# Antibody contacts along a helical face of a Leptospira MazG domain

A lysine projects from a helix near the target's N-terminus and meets two acidic side chains of the starting antibody. The target is the putative catalytic core domain-containing protein of the MazG NTP pyrophosphohydrolase family from Leptospira, and the binder is an Fv with heavy (HC) and light (LC) variable domains. All structures and binding effects described here are model predictions, untested at the bench.

Target: MTHTYNILKLIQLERGRQETLKQTGKFQFTCADPISDWKKLPILLEEVGEVAKAMNEDDSIGIAKELIQVAAVCVAWLESSTNENIQKLLYEAIENAVGKLKEKETK

Starting Fv: VH: EVQLVESGGGLVQPGGSLRLSCAASGFNLKYYDIHWVRQAPGKGLEWVASINPFLSSTSYADSVKGRFTISADTSKNTAYLQMNSLRAEDTAVYYCAREGLVVDWDIIIFGALEYWGQGTLVTVSS VL: DIQMTQSPSSLSASVGDRVTITCRASQSVGNNLAWYQQKPGKAPKLLIYSATSLLSGVPSRFSGSRSGTDFTLTISSLQPEDFATYYCQQHEGEPFTFGQGTKVEIK

This is the structural model for those sequences.
């Protein structure tokens, strides 16, 4: 597996961990829940702050761990998106891919 | 509690088709790789296929490539193995298993299979 | 494909014996080697991952070691419940491959 693929798997696993913590009651919610975006931004900023803290402490492993958590919060937020613009972007990408598949099949 | 339950095994003629199911509970299938591993009677373990539902990627052993298709329905929390053009050498107990331990960052494991189902027997015989 | 050569294919031992099973990879897998225990009619059970790391709940009499591409599973004092077949598996990359197994029998 490639280095990039492994990094993406780490983000995937962190998302799984977050959802397990919600399912077991240790978290009240995740950023993937249909809650106000105003609750999600402070969570993201806190994780960015943990990156800065790890950098100030010269903790290279901690920097990587906190960056994975920043990425996971972003993924969770996008998964939950009720934002019409984000939904429109996703649907447009799917329509383009379907159109290309139909074009390929007729050849 | 993490559980995997296989179903769909049975007797099928050579050239036939069969679909196996792997029903997951205790975790969200979307965030974990699922593998199929088979064991012919009296033989060792053979990895068959994997799916990463999050990244939409699949992989297959050469012995089944082109004949088997792994898939997942995250809304049903279930993975599947579609087996076509079955041969006698496909006779085995088929296990589904989950990879990916996340206990600490120094215990992140790709490719090791922590949880296994009970297995379902597929017999390919005339 | 990475071939895993496991030895011996079977062994007989008494309760209390020290048992050693070896596994050799045809090319480097780093520390990405797992050991499984399988009893008749049951699914395999993960014991050791990353060559030396013991899964939570596995008795401390089990240990793993690595020397280059040679890997060893050791049972320091064999117990009645340890009579089973043991498999190594490289988890470096797909296709994942298993050793042919070692059956540990009661003497």
């Amino acid at each position: 597996m490639t280095h990039t693929y492994n990094i993406l798997k780490l983000i995937q696993l962190e998302r799984g961990r977050q959802e397990t913590l919600k399912q077991t009651g240790k978290f009240q919610f995740t950023c993937a829940d249909p809650i106000s975006d105003w609750k999600k931004l402070p969570i993201l900023l806190e994780e960015v702050g943990e990156v800065a803290k790890a950098m100030n402490e010269d903790d290279s492993i901690g920097i990587a761990k906190e960056l994975i958590q920043v990425a996971a919060v972003c993924v969770a937020w996008l998964e939950s998106s009720t934002n019409e613009n984000i939904q429109k972007l996703l649907y447009e990408a799917i329509e383009n891919a379907v159109g290309k598949l139909k074009e390929k099949e007729t050849k | 509690e993490v559980q995997l339950v296989e179903s769909g095994g049975g007797l099928v003629q050579p050239g036939g088709s069969l679909r196996l199911s792997c029903a997951a509970s205790g975790f969200n299938l979307k965030y974990y790789d699922i593998h199929w591993v088979r064991q012919a009677p009296g033989k060792g373990l053979e990895w068959v296929a994997s799916i990463n539902p999050f990244l939409s990627s699949t992989s297959y052993a050469d012995s089944v490539k082109g004949r088997f298709t792994i898939s997942a329905d995250t809304s049903k929390n279930t993975a599947y193995l579609q087996m076509n053009s079955l041969r006698a050498e496909d006779t085995a107990v088929y296990y589904c298993a989950r990879e990916g331990l996340v206990v600490d960052w120094d215990i992140i494991i790709f490719g090791a299979l922590e949880y296994w189902g009970q297995g379902t027997l597929v017999t390919v015989s005339s | 494909d990475i071939q895993m050569t496991q030895s011996p294919s079977s062994l007989s031992a008494s309760v209390g014996d020290r048992v050693t099973i070896t596994c050799r990879a045809s090319q480097s897998v780093g520390n990405n080697l797992a050991w499984y225990q399988q009893k008749p009619g049951k699914a395999p059970k993960l014991l050791i991952y990353s060559a030396t790391s013991l899964l939570s709940g596995v008795p401390s009499r089990f240990s793993g070691s690595r020397s280059g591409t040679d890997f060893t599973l050791t049972i320091s004092s064999l117990q009645p419940e340890d009579f089973a077949t043991y498999y190594c598996q490289q988890h470096e990359g797909e296709p994942f491959t298993f050793g042919q197994g070692t059956k540990v029998e009661i003497k």

Numbering runs sequentially along each chain and follows no antibody scheme. The lysine is target K9, paired with HC D33 and HC E99. The site continues along the same helix through Q12, L13 and R15, and takes in K65, I68, V75 and E79 from further along the target. Each variant carries one mutation and is compared with the parent, the best design up to that point.

## The CDR3 loops

LC F96R replaces a CDR-L3 phenylalanine that only grazes target M1. The variant is predicted to bind more tightly and becomes the parent. The arginine also just brushes M1, while HC D33 gains a hydrogen bond to target Q12. HC K30 and HC S57 lose hydrogen bonds, and HC F110 loses its packing against target L13. These scattered shifts offer no clear explanation for the gain.

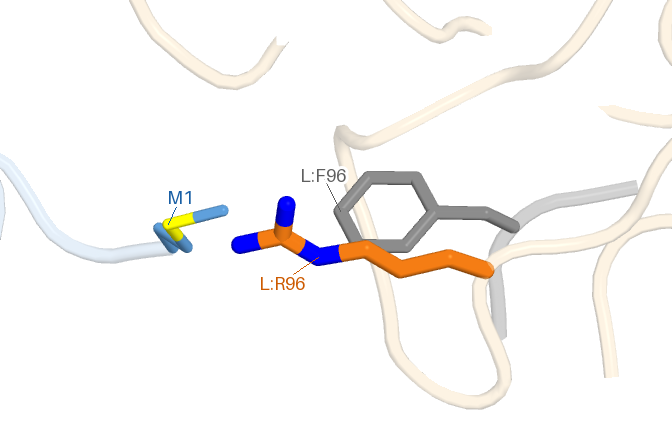
LC F96R near target M1, with the old side chain in gray, the new one in orange and target residues in blue. Throughout, dashed lines are the polar contacts of just the one model drawn; the description keeps to bonds found in a majority of the models.

HC V102I adds a carbon to a CDR-H3 valine that has no lasting target contact in the current parent. This variant is expected to be a stronger binder, and the mutation is kept. The isoleucine rests against target L13, E14 and R17, and HC W105 gains a hydrogen bond to E14. The longer side chain probably reaches nonpolar surface, on the leucine and the stems of the charged residues, that valine cannot hold.

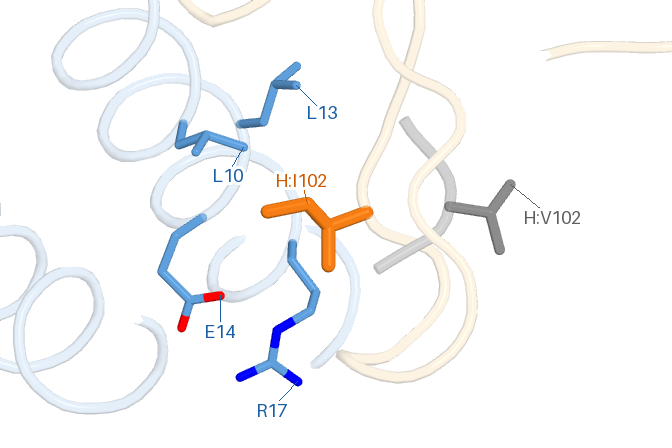
HC V102I with target L10, L13, E14 and R17.

LC E92Y alters a CDR-L3 residue whose backbone hydrogen-bonds to the backbone of target M1. Binding is predicted to be weaker, so the glutamate stays. The backbone bond survives, HC N52 and HC S57 gain hydrogen bonds to target Y5, and HC D33 loses its bond to target Q12. An acid may suit the surroundings of the target's amino terminus better than a ring, although the contacts do not establish this.

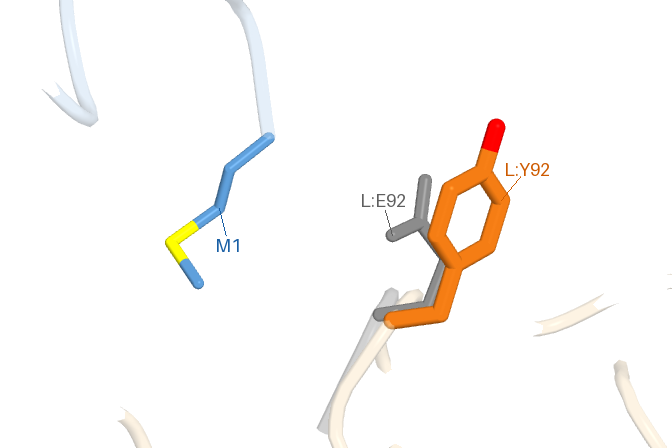
LC E92Y beside target M1.

## CDR-H2, CDR-H3 and CDR-L2

HC L55Y exchanges a CDR-H2 leucine that lies against target Y5 and L8. Predicted binding is essentially unchanged, and the parent stands. The tyrosine gives up Y5, packs against L8 and Q12, and hydrogen-bonds to the L8 backbone, while HC F54 picks up target R15. One set of contacts seems to substitute for another.

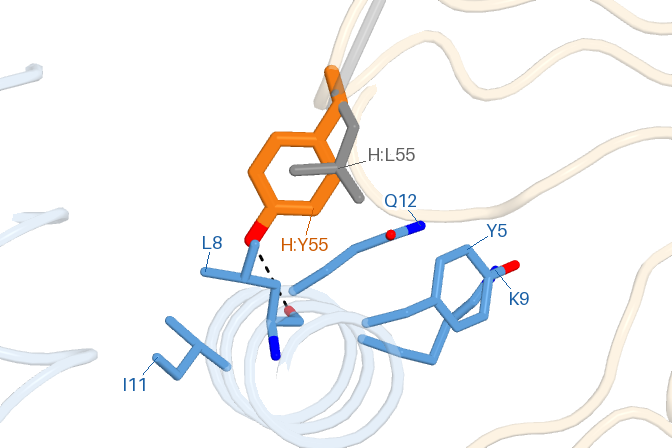
HC L55Y with target Y5, L8, K9, I11 and Q12.

HC L101G removes a CDR-H3 side chain that has only marginal contact with target L13. The resulting Fv is predicted to bind more tightly and takes over as the parent. The glycine is equally peripheral, but HC F110 recovers its packing against L13. Less bulk or greater backbone freedom may let the loop settle more closely on the helix.

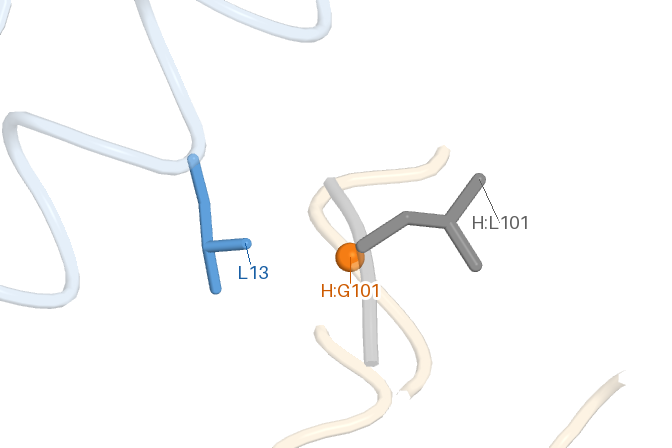
HC L101G near target L13.

LC L55Q makes a CDR-L2 position polar where the leucine has no persistent contact with the target. No appreciable change in binding is expected, and the mutation is dropped. The glutamine likewise stays clear of the interface.

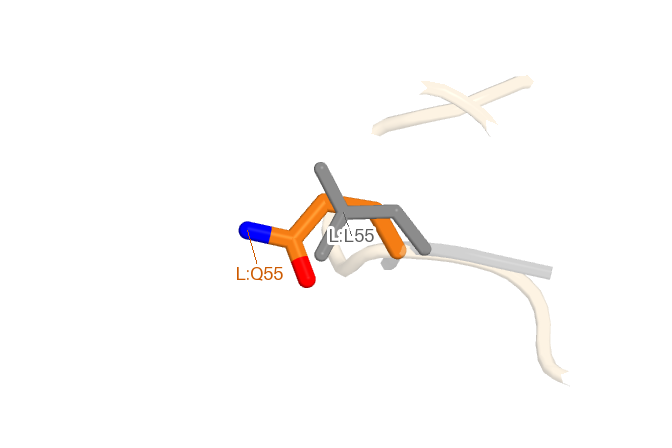
LC L55Q, with no target residue close enough to draw.

## The Q12 and E79 region and CDR-L3

HC K30N replaces the CDR-H1 lysine that forms a salt bridge with target E79. The variant is predicted to bind about as well as the parent, which is retained. The bridge disappears and the asparagine's backbone bonds to target Q12, while HC Y31 and HC D33 lose their hydrogen bonds to Q12. HC Y31, L55 and S57 gain contacts with target Q12, L8 and Y5, respectively. The bridge appears dispensable, perhaps because these shifts compensate.

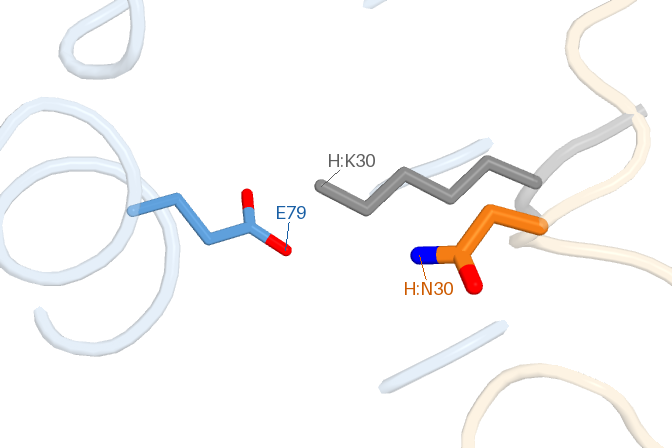
HC K30N and target E79.

HC N52Y puts a large ring in place of a CDR-H2 asparagine that hydrogen-bonds to target Q12. This Fv is expected to be a weaker binder and is set aside. The tyrosine loses the bond and makes only glancing contact with target Y5. A compact amide probably meets Q12 at a distance that the longer ring cannot match.

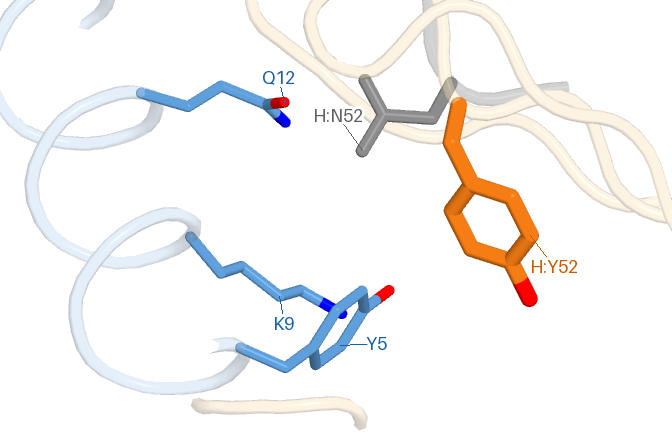
HC N52Y with target Y5, K9 and Q12.

LC G93F adds an aromatic side chain to a CDR-L3 glycine with no regular target contact. Predicted binding stays level, and the glycine is kept. The ring finds no partner on the target, so the added bulk seems to contribute nothing.

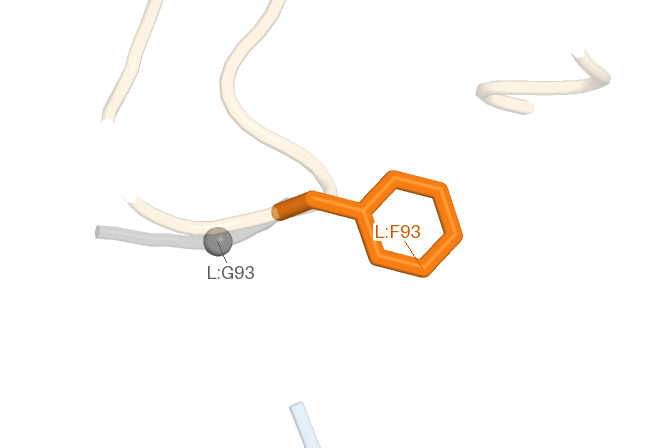
LC G93F, with no target residue within drawing range.

HC F54R substitutes a charged side chain for the CDR-H2 phenylalanine that sits against target Q12 and V75. The variant is predicted to bind much more weakly and is discarded. The arginine keeps the Q12 contact and forms a salt bridge with target E79, but leaves V75. HC K30 and HC Y31 both lose their interactions with E79. The new ion pair thus appears to displace existing contacts while sacrificing nonpolar packing. Because HC K30N is tolerated, the losses at V75 and HC Y31 are the likelier causes.

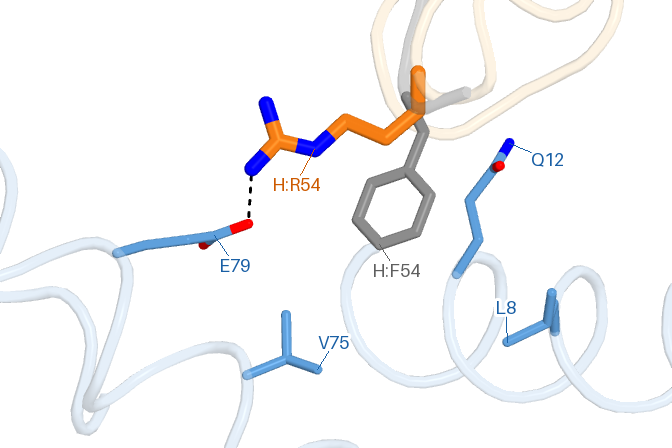
HC F54R with target L8, Q12, V75 and E79.

HC Y31P changes a CDR-H1 tyrosine that packs against target R15, G16, E19 and E79. Its side chain hydrogen-bonds to R15 and E79, and its backbone to Q12. A far weaker binder is expected, and the tyrosine remains. Proline preserves only the backbone bond and the G16 contact, and the HC K30 bridge to E79 also breaks. The loss probably reflects how well tyrosine serves two helices at once, with a broad ring for packing and a hydroxyl for charged partners. Proline may also constrain the loop.

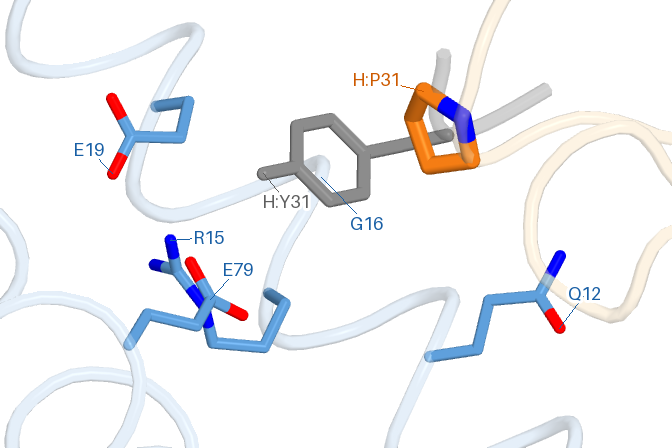
HC Y31P with target Q12, R15, G16, E19 and E79.

## The rim and the K9 contact

HC P53N replaces a CDR-H2 proline that does not consistently touch the target. The predicted effect on binding is negligible, leaving the parent as it is. Asparagine makes no stable contact either, and the proline's rigidity seems unnecessary here.

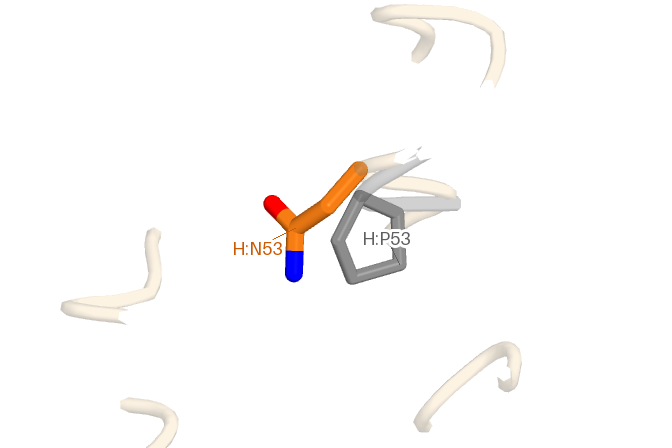
HC P53N, with no target residue near enough to show.

HC S56G trims another CDR-H2 residue that lacks a lasting partner on the target. Binding is expected to be comparable, and the mutation is not adopted. The glycine also remains out of contact, suggesting that the serine hydroxyl adds little.

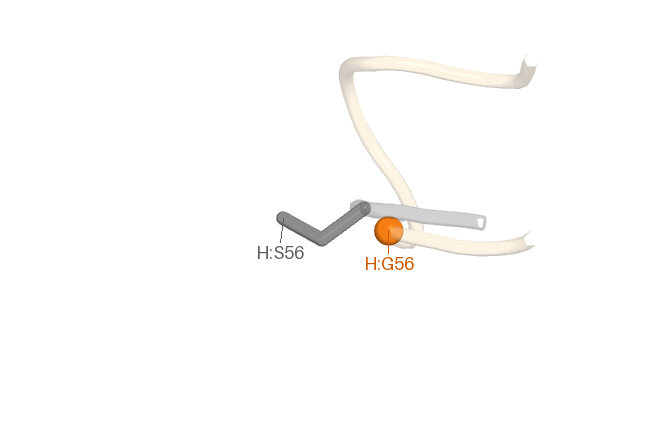
HC S56G, with no target residue drawn.

HC D33Q neutralizes the CDR-H1 aspartate that forms a salt bridge with target K9 and a hydrogen bond with target Q12. The variant is predicted to bind much like the parent and is not carried forward. Glutamine hydrogen-bonds to K9 and releases Q12. A neutral partner may suffice because HC E99 still supplies a negative charge for the lysine.

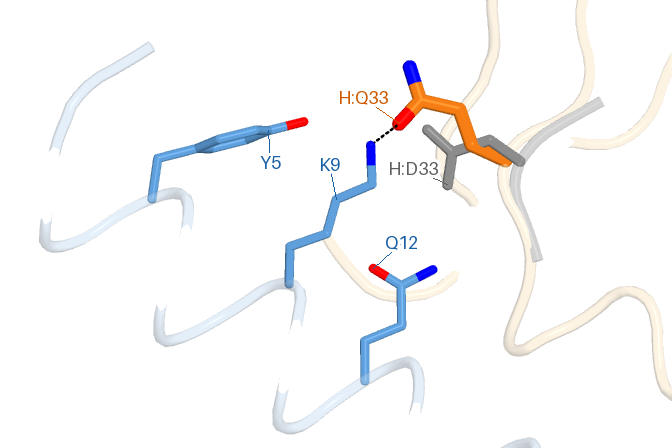
HC D33Q with target Y5, K9 and Q12.

HC V103Y enlarges a CDR-H3 valine that skims target R17. Predicted binding hardly moves, so the valine stays. The tyrosine has no sustained target contact, although LC E94 now packs against target M1. Unlike its neighbour HC 102, this position seems poorly placed to use extra bulk.

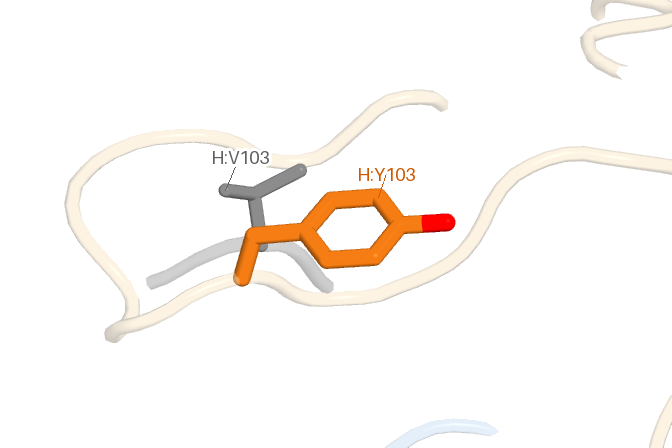
HC V103Y, with no target residue close enough to include.

HC D33E lengthens the aspartate that engages target K9 and Q12 while preserving its charge. The variant is expected to be an equivalent binder, and the parent is unchanged. Glutamate keeps the salt bridge, packs along K9 and hydrogen-bonds to target Y5 instead of Q12, while HC Y31 loses its packing against target E79. Together with HC D33Q, this suggests that several polar side chains can accommodate the lysine.

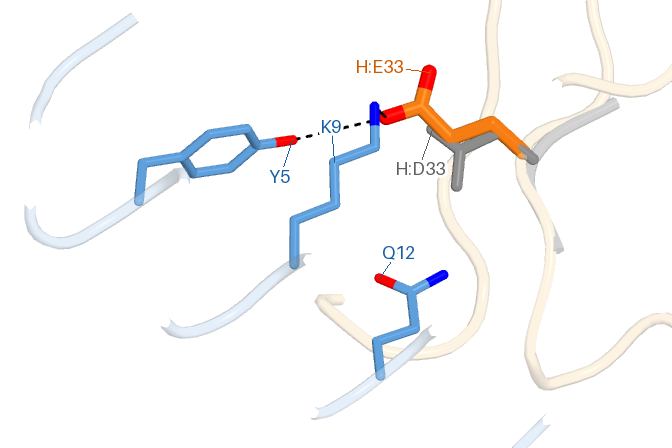
HC D33E with target Y5, K9 and Q12.

HC N28S shortens a CDR-H1 asparagine in slight contact with target Q23. No real difference in binding is predicted, and the asparagine is retained. Serine does not maintain the contact, which probably contributes little.

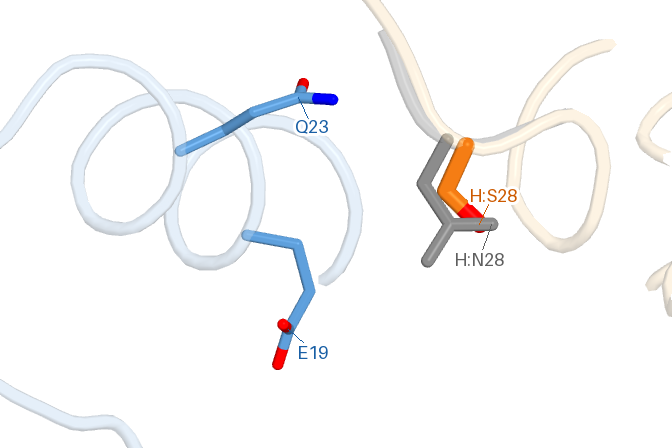
HC N28S with target E19 and Q23.

## The assembled interface

The best design combines LC F96R, HC V102I and HC L101G. It is expected to be a much stronger binder than the starting Fv, and its interface is modelled with confidence.

Final Fv: VH: EVQLVESGGGLVQPGGSLRLSCAASGFNLKYYDIHWVRQAPGKGLEWVASINPFLSSTSYADSVKGRFTISADTSKNTAYLQMNSLRAEDTAVYYCAREGGIVDWDIIIFGALEYWGQGTLVTVSS VL: DIQMTQSPSSLSASVGDRVTITCRASQSVGNNLAWYQQKPGKAPKLLIYSATSLLSGVPSRFSGSRSGTDFTLTISSLQPEDFATYYCQQHEGEPRTFGQGTKVEIK

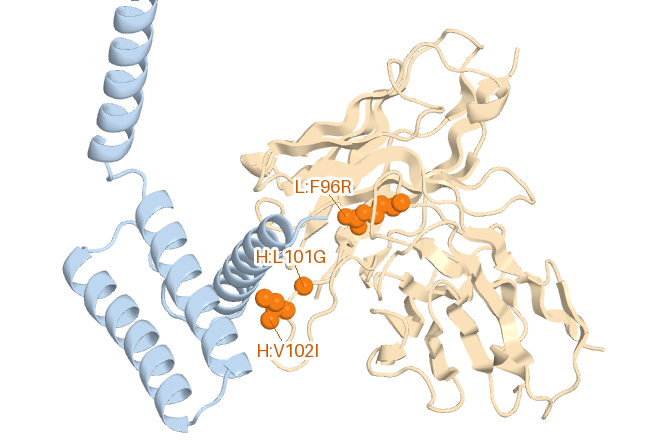
The whole final complex, with the target in pale blue, the binder in pale orange and side chains that differ from the start as orange spheres.

The predictions favor an interface carried mainly by the HC. Its best-supported anchors are a tyrosine at HC 31 spanning target R15 to E79, a nonpolar ring at HC 54 against V75, and a compact hydrogen-bonding side chain at HC 52 for Q12. Target K9 accepts aspartate, glutamate or glutamine at HC 33 when HC E99 is present.

In CDR-H3, the models prefer isoleucine at HC 102 against target L13, E14 and R17, with glycine at HC 101. HC W105 covers target E14, K65, I68 and Q69, and HC F110 covers N6, K9, L10 and L13, although neither these two nor HC E99 is tested by mutation. In the LC, glutamate is preferred to tyrosine at position 92. Arginine is preferred to phenylalanine at 96, an unexplained advantage given that it lies near the like charge of target K9.

The predictions argue against proline at HC 31, a bulky ring at HC 52, and trading the packing at HC 54 for a salt bridge. Adding aromatic bulk where it cannot reach the target brings no predicted benefit.